Scientist: What surface does the binder cover on this target, a putative Se/S carrier protein-like domain-containing protein from Clostridia? The binder is an 89-residue minibinder, and here are the sequences.

Target: MEKEFYVIAFESTHYAIMIEKKLKEKYNIQTIPTPREITASCGLSIKFEGEILEDIKNELIYQKSDMNLLNIYRIIRVGNKKEAEKINWR

Starting binder: SNLASEIEEAISFAKNAKSYDSSFQRRLVRMASKIIVGFAKERPDKAFLAAVLRNLVISHKKAKSEKRKRKIVDDVISLLEKMLEILNQ

This is the structural model for those sequences.
């Protein structure tokens, strides 16, 4: 059972696809349905593992990504429940 | 494939639109409905993308301003291009 993973959630589908394309070139990421624990306008999200969290943050800063259009969440499974925690990526 | 051709047609239609009137909206809905069903059948592992397309089309119908409609159409085009890329893998 997966205990924790990270998600980038988006407010724009165009922005989600643009960021996915850029990250896919360098990093092991997965496109997933936006977890229901996250409130976001776009149903498309990017999943990645914690090992690359700092690399992802640095890439989003390098891309001059808009904080109003994306957020990073840590998803933690505790027993039968999942919880989402928004993390500071700038 | 027939689905890929339908997606290409929808992309061209959306890119060439000069206005987002009721005629545009009706045709967008008709084209998207076929693509939604076809894509979910062809790639059930990626069926959530069909749901994203459905939600975008609903949002376009509800949008009041040309600027908001244009933003949604850009999202539709980006999503259709991704769906086409997936079919060509």
């Amino acid at each position: 059972m997966e205990k924790e993973f990270y998600v980038i959630a988006f407010e724009s589908t165009h922005y989600a696809i643009m960021i996915e394309k850029k990250l896919k070139e360098k990093y092991n990421i997965q496109t997933i349905p936006t977890p229901r624990e996250i409130t976001a306008s776009c149903g498309l999200s990017i999943k990645f593992e914690g090992e690359i969290l700092e690399d992802i943050k640095n890439e989003l800063i390098y891309q001059k990504s808009d904080m109003n259009l994306l957020n990073i969440y840590r998803i933690i499974r505790v027993g039968n429940k999942k919880e989402a925690e928004k993390i500071n990526w700038r | 494939s027939n689905l890929a051709s339908e997606i290409e047609e929808a992309i061209s239609f959306a890119k060439n639109a000069k206005s987002y009137d009721s005629s545009f909206q009706r045709r967008l809905v008709r084209m998207a409905s076929k693509i939604i069903v076809g894509f979910a059948k062809e790639r059930p592992d990626k069926a959530f993308l069909a749901a994203v397309l459905r939600n975008l089309v609903i949002s376009h119908k509800k949008a009041k301003s040309e600027k908001r409609k244009r933003k949604i159409v850009d999202d539709v085009i980006s999503l259709l291009e991704k769906m086409l890329e997936i079919l060509n893998q």

Colleague: Its third and fourth helices cover a target helix running through Thr13, His14, Ile17 and Glu20, plus neighbouring strands bearing Thr31, Ile32, Pro33 and Leu44. The structures and every effect on binding are computed predictions, not measurements.

Scientist: The first trial changes binder Leu79 to Trp. This fourth-helix leucine only grazes target Thr13 and Ile17. What happens?

Colleague: Predicted affinity is much lower, and the binder has no reliable placement. The indole ring may be too large for the space between the helices.

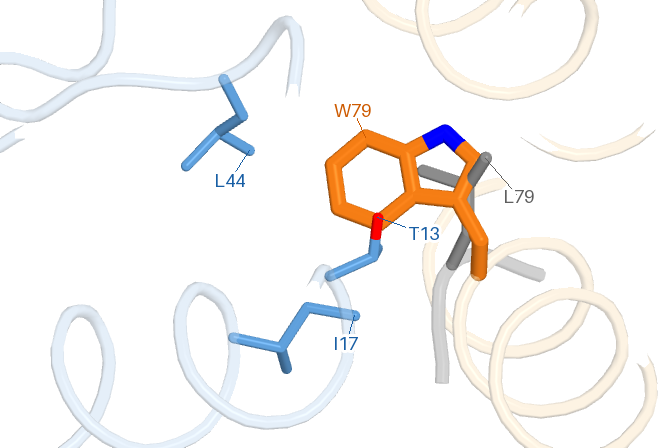
Leu79 to Trp near target Thr13, Ile17 and Leu44, with the old side chain gray, the new one orange and target residues blue. The close-ups each come from a single predicted structure, whose polar contacts are dashed; some don't hold up in repeat predictions, and the text doesn't count them.

Scientist: What about Phe48 to Tyr, Leu49 to Tyr and Leu56 to Ile, in the binder's third helix? Phe48 lies against target Thr31, Ile32, Pro33 and Leu44, Leu49 against Leu44, and Leu56 against Thr13.

Colleague: Together they lower predicted affinity. All keep their partners, and Tyr48 adds a hydrogen bond to the Thr31 backbone. Binder Val52 gains target Leu44 while binder Lys82 loses it. These contacts don't explain the decline.

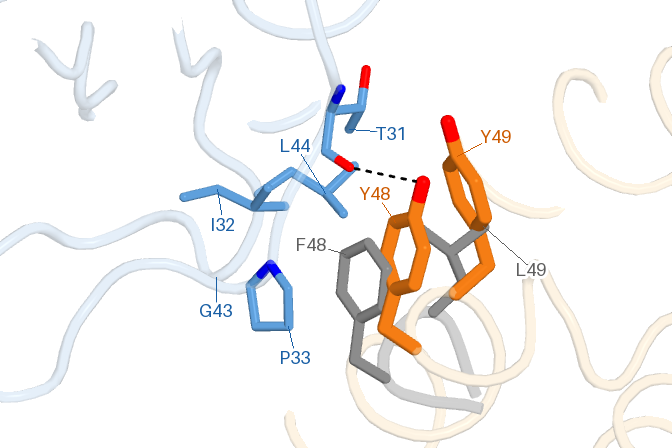
Phe48 to Tyr and Leu49 to Tyr beside target Thr31, Pro33 and Leu44.

Scientist: Take Leu56 to Val, Ser78 to Thr and Lys82 to Arg. Leu56 meets target Thr13, and Ser78 hydrogen-bonds to target His14. Lys82 rests on target Ile17 and Leu44 and forms a salt bridge with Glu20, near Lys24.

Colleague: Predicted affinity falls sharply, with no dependable binding arrangement. The edits look conservative, but valine and threonine branch close to the backbone, which may suit these helices poorly. No single edit can be blamed.

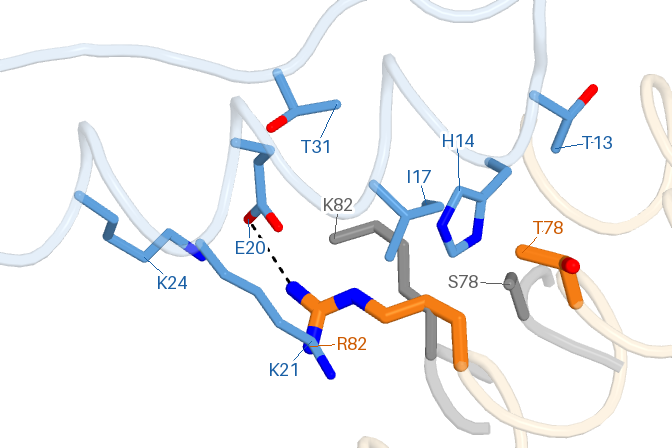
Lys82 to Arg and Ser78 to Thr near target His14, Ile17 and Glu20.

Scientist: And Leu49 to Gln, Leu56 to Ser and Asp75 to Pro? The leucines cover target Leu44 and Thr13. Asp75 touches Thr13 and hydrogen-bonds to target Ser12 and the His14 backbone.

Colleague: The complex becomes uncertain, and predicted affinity is far lower. Losing hydrophobic side chains could contribute, as could proline disrupting the fourth helix.

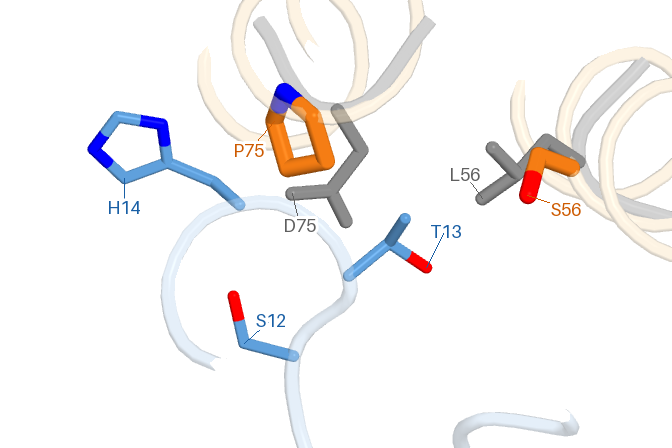
Asp75 to Pro and Leu56 to Ser, overlaid on the earlier pose, near target Ser12, Thr13 and His14.

Scientist: How does Lys82 to Tyr fare alone? The lysine has that salt bridge with target Glu20, along with its Ile17 and Leu44 contacts.

Colleague: Predicted affinity is higher, and this becomes the incumbent, the best design so far. Tyr82 lies against Ile17, Glu20 and Leu44. A broad ring probably covers this patch better, and it removes a positive charge near target Lys24. Those gains seem to outweigh the salt bridge.

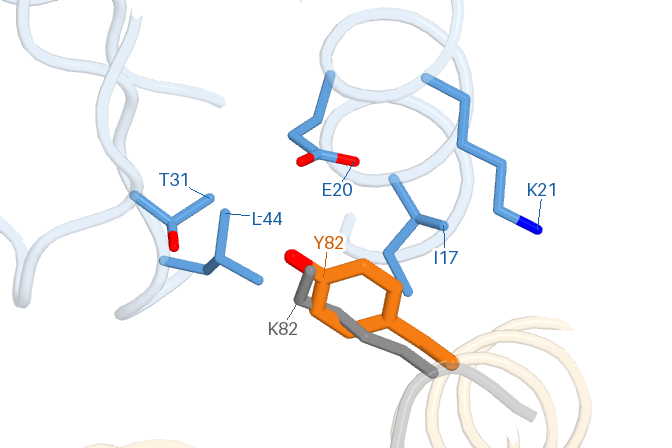
Lys82 to Tyr among target Ile17, Glu20 and Leu44.

Scientist: Now Asp45 to His, Asp74 to Ile and Asp75 to Ser. Binder Asp45, in a loop, and Asp74, in the fourth helix, have no consistent partners. Asp75 meets target Ser12, Thr13 and His14.

Colleague: Predicted affinity rises, so all three edits join the incumbent. Ile74 settles against His14, while His45 makes no lasting contact. Ser75 gives up the Ser12 hydrogen bond but keeps Thr13 and the bond to the His14 backbone. Added packing and less negative charge may both help, though the credit is shared.

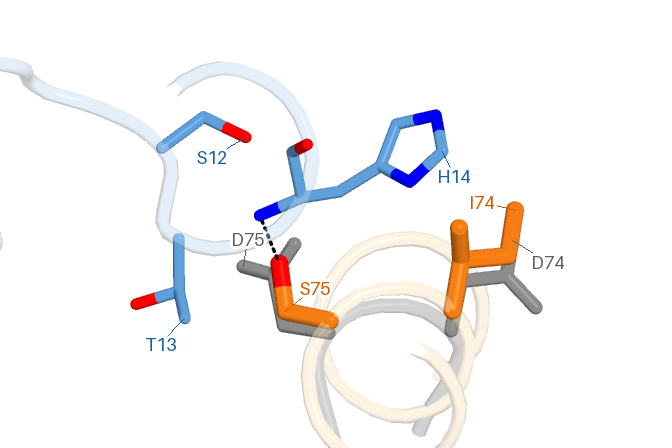
Asp75 to Ser and Asp74 to Ile beside target Ser12, Thr13 and His14.

Scientist: What of Ser59 to Gln, in the third helix, where the serine has no regular target contact?

Colleague: Predicted affinity is about the same, so the incumbent stays. Gln59 just brushes target Ser41, probably too lightly to matter.

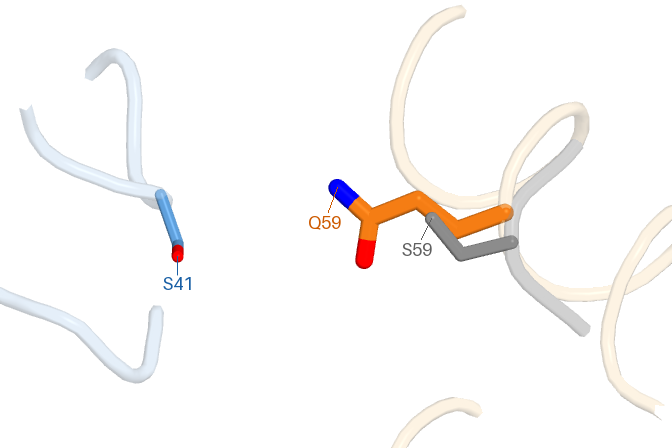
Ser59 to Gln near target Ser41.

Scientist: And Lys18 to Pro, at a binder loop residue with no target partner?

Colleague: There is little change in predicted affinity, and the edit is left behind. Pro18 also sits clear of the target, and loops often accommodate proline.

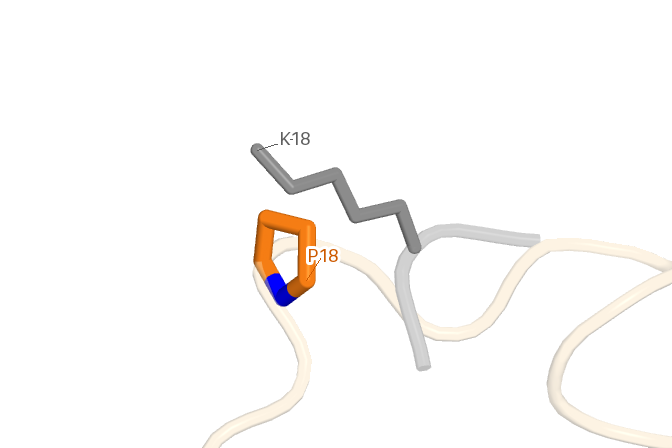
Lys18 to Pro, with the old binder overlaid on the new pose and no target residue close enough to draw.

Scientist: Consider Phe48 to Tyr, Ile74 to Val and Ser75 to Ala. Phe48 now covers target Ile32, Pro33 and Leu44. Ile74 touches His14, and Ser75 meets Thr13 and bonds to the His14 backbone.

Colleague: Predicted affinity is much lower, and the binder shifts. Tyr48 trades Ile32 for Thr31, Val74 loses His14, and Ala75 only skims target Thr13, Ser41 and Cys42. Binder Ser78 gains Thr13, but Leu56, Leu79 and Tyr82 lose Thr13, Ile17 and Glu20 respectively. Alanine cannot make the serine's hydrogen bond, which may help unseat the helix.

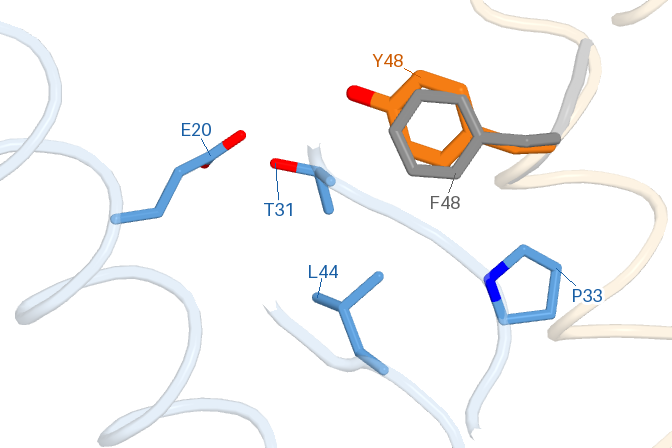
Phe48 to Tyr near target Thr31, Pro33 and Leu44, with the old binder overlaid on the new pose.

Scientist: Suppose Phe48 to Thr comes with Val52 to Ile. Phe48 sits on that strand patch, and Val52, a helical turn along, touches target Gly43.

Colleague: Predicted affinity holds roughly level, and the incumbent remains. The binder moves, with Thr48 on Thr31, Ile32 and Pro33, and Ile52 on Pro33 and Leu44. Binder Leu49, Leu56 and Ile74 lose their contacts, while Ser75 and Ser78 make new ones with target Thr13. The larger Ile52 may partly replace the missing ring.

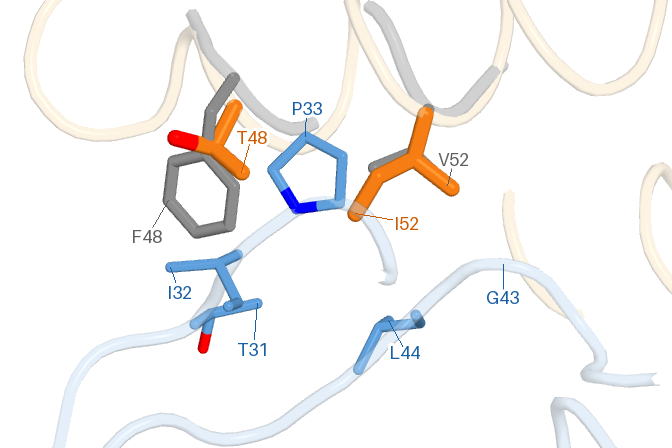
Phe48 to Thr and Val52 to Ile near target Thr31, Pro33 and Leu44, with the old binder overlaid on the new pose.

Scientist: What about His60 to Phe, Ser75 to Asp and Tyr82 to Lys? His60 has no stable partner, Ser75 meets target Thr13 and His14, and Tyr82 covers Ile17, Glu20 and Leu44.

Colleague: This trial has lower predicted affinity. Phe60 finds no partner, and Asp75 keeps the serine's contacts. Lys82 restores the Glu20 salt bridge and the like charge near Lys24, and binder Leu79 loses target Ile17. That fits the earlier preference for tyrosine, without isolating it.

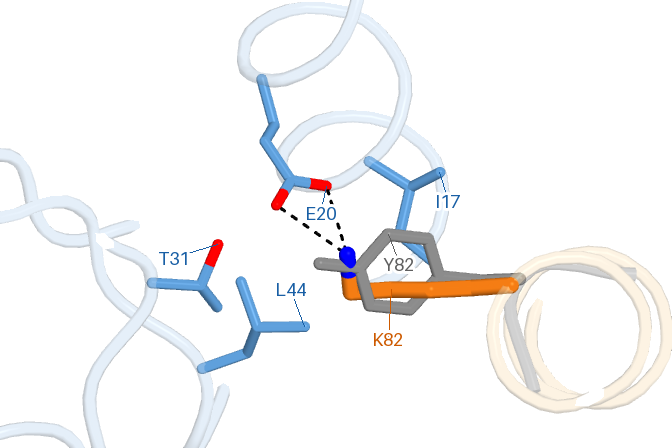
Tyr82 to Lys beside target Ile17, Glu20 and Leu44.

Scientist: And Ser33 to Ala, in the binder's second helix, away from the target?

Colleague: Predicted affinity is essentially unchanged, and Ser33 stays. Alanine suits helices, but it makes no target contact here either.

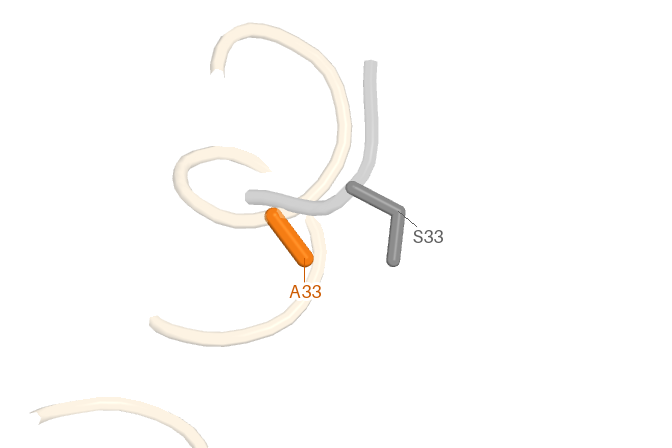
Ser33 to Ala, with no target residue close enough to draw.

Scientist: How about Phe48 to Gln with Ser75 to Gln? The ring covers target Ile32, Pro33 and Leu44, and the serine bonds to the His14 backbone.

Colleague: Predicted affinity drops steeply, and no convincing pose emerges. Glutamine may cover the hydrophobic patch poorly at 48, be too long at 75, or both.

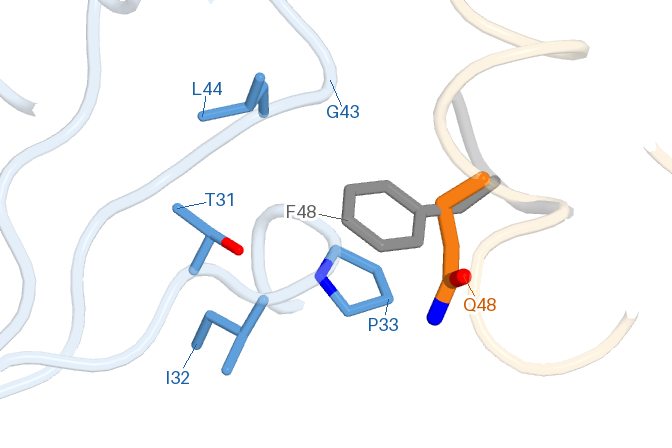
Phe48 to Gln, overlaid on the earlier pose, near target Ile32, Pro33 and Leu44.

Scientist: Then Leu49 to Arg and Leu79 to Lys? These leucines rest on target Leu44 and Ile17 respectively.

Colleague: The result is far lower predicted affinity and an unresolved placement. Both edits bring charge to hydrophobic partners, where shedding water is probably costly.

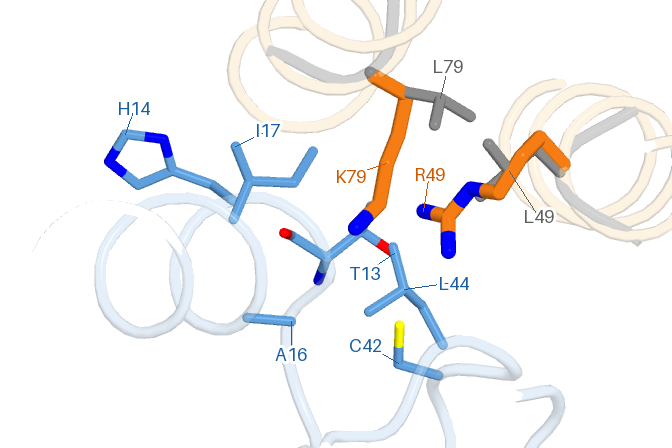
Leu49 to Arg and Leu79 to Lys, overlaid on the earlier pose, near target Ile17 and Leu44.

Scientist: What happens with Phe48 to Trp and Glu85 to Arg? Phe48 covers target Ile32, Pro33 and Leu44, while Glu85, in the fourth helix, scarcely reaches target Lys21.

Colleague: The pair gives higher predicted affinity and is carried into the incumbent. Trp48 spans the same patch plus Thr31. Arg85 lies along Lys21 and forms a salt bridge with target Glu20, which binder Tyr82 no longer touches. Wider coverage and the new charge pair plausibly offset having Lys24 nearby, but their contributions can't be separated.

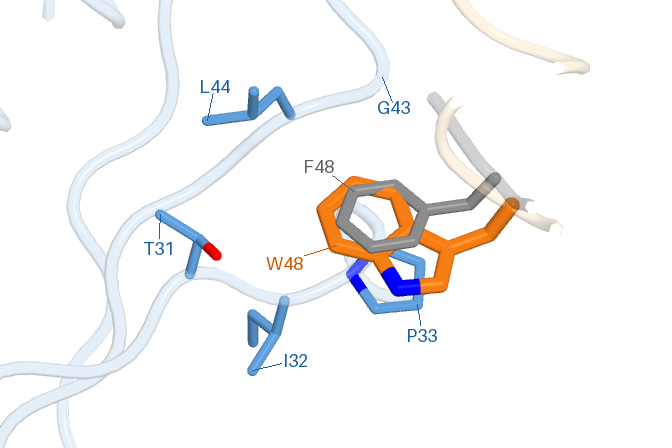
Phe48 to Trp over target Thr31, Ile32, Pro33 and Leu44.

Scientist: Take Ser75 to Tyr and Ser78 to Met. Both serines hydrogen-bond to target His14, with Ser75 also touching Thr13 and Ser78 touching Ile17.

Colleague: Predicted affinity is much lower, with no trustworthy arrangement of the chains. The helices probably approach too closely here for such large replacements.

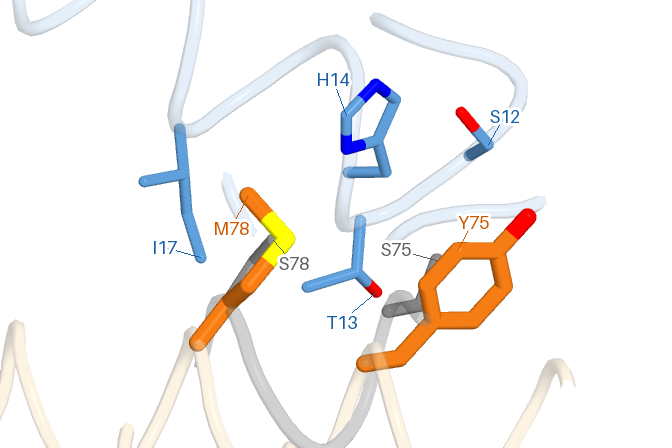
Ser75 to Tyr and Ser78 to Met near target Thr13, His14 and Ile17.

Scientist: And Lys46 to Ile? This binder loop lysine only brushes target Thr31.

Colleague: Predicted affinity hardly moves, so Lys46 is kept. Ile46 has no steady partner, and binder Leu49 loses target Leu44, suggesting that this particular contact is dispensable.

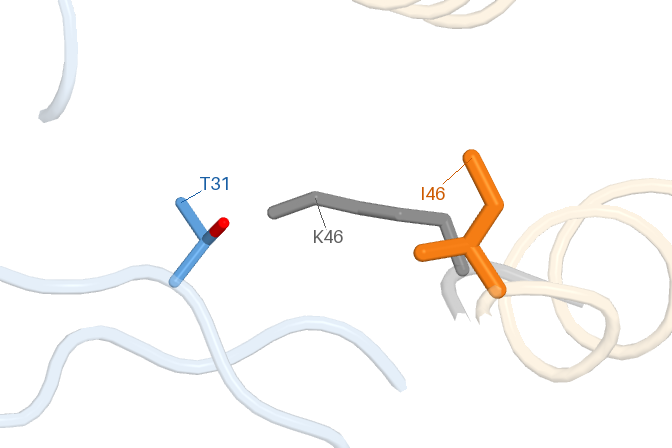
Lys46 to Ile near target Thr31.

Scientist: What of Leu56 to Phe with Arg85 to Tyr? Leu56 touches target Thr13, and Arg85 pairs with Glu20 and rests on Lys21.

Colleague: Predicted affinity is far lower, and the pose is uncertain. Tyrosine cannot form the salt bridge, and phenylalanine may crowd Thr13. Either could be responsible.

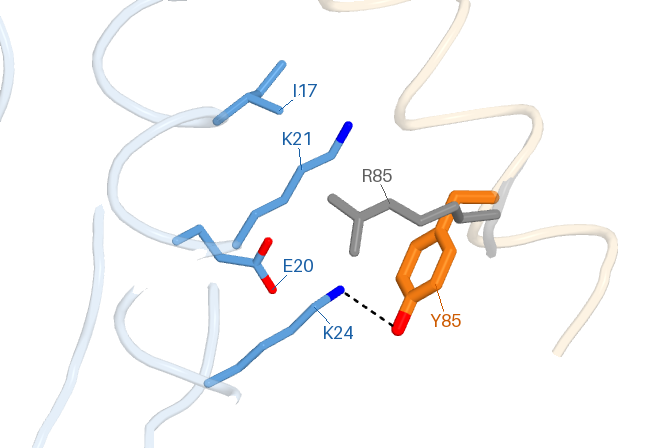
Arg85 to Tyr near target Glu20, Lys21 and Lys24.

Scientist: Which design comes out best overall?

Colleague: The incumbent with His45, Trp48, Ile74, Ser75, Tyr82 and Arg85. Its predicted affinity is much higher than the starting binder's, and its interface is modelled with confidence.

Final binder: SNLASEIEEAISFAKNAKSYDSSFQRRLVRMASKIIVGFAKERPHKAWLAAVLRNLVISHKKAKSEKRKRKIVISVISLLEYMLRILNQ

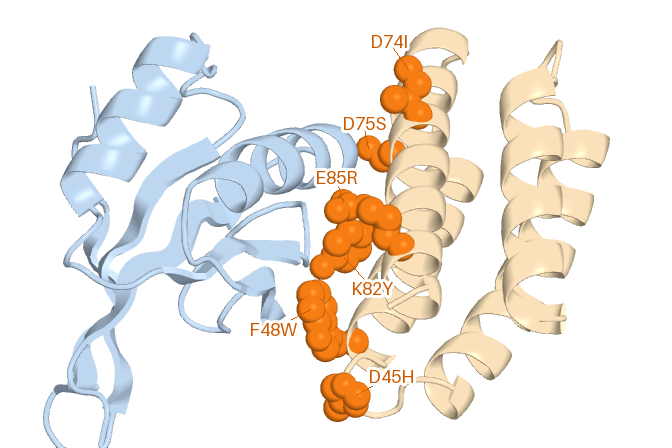
The whole final complex, with the target pale blue, the binder pale orange and side chains that differ from the start as orange spheres.

Scientist: So what does this target want from a binder?

Colleague: The predictions favor aromatic cover: Trp48 over target Thr31, Ile32, Pro33 and Leu44, and Tyr82 on Ile17 and Leu44, where it also hydrogen-bonds to Thr31. Tyr82 is the only gain traced to a single edit. Around these rings they favor moderate aliphatic side chains, with Leu49 on Leu44, Val52 on Gly43, Leu56 on Thr13, Ile74 on His14 and Leu79 on Ile17. Small polar residues at binder positions 75 and 78 hydrogen-bond to target His14, and Arg85 pairs with Glu20 at the edge.

They disfavor tryptophan at 79. From combined edits, and so less certainly, they also argue against bulk at 75 and 78, charge at 49 and 79, proline within the fourth helix, and replacing Leu56.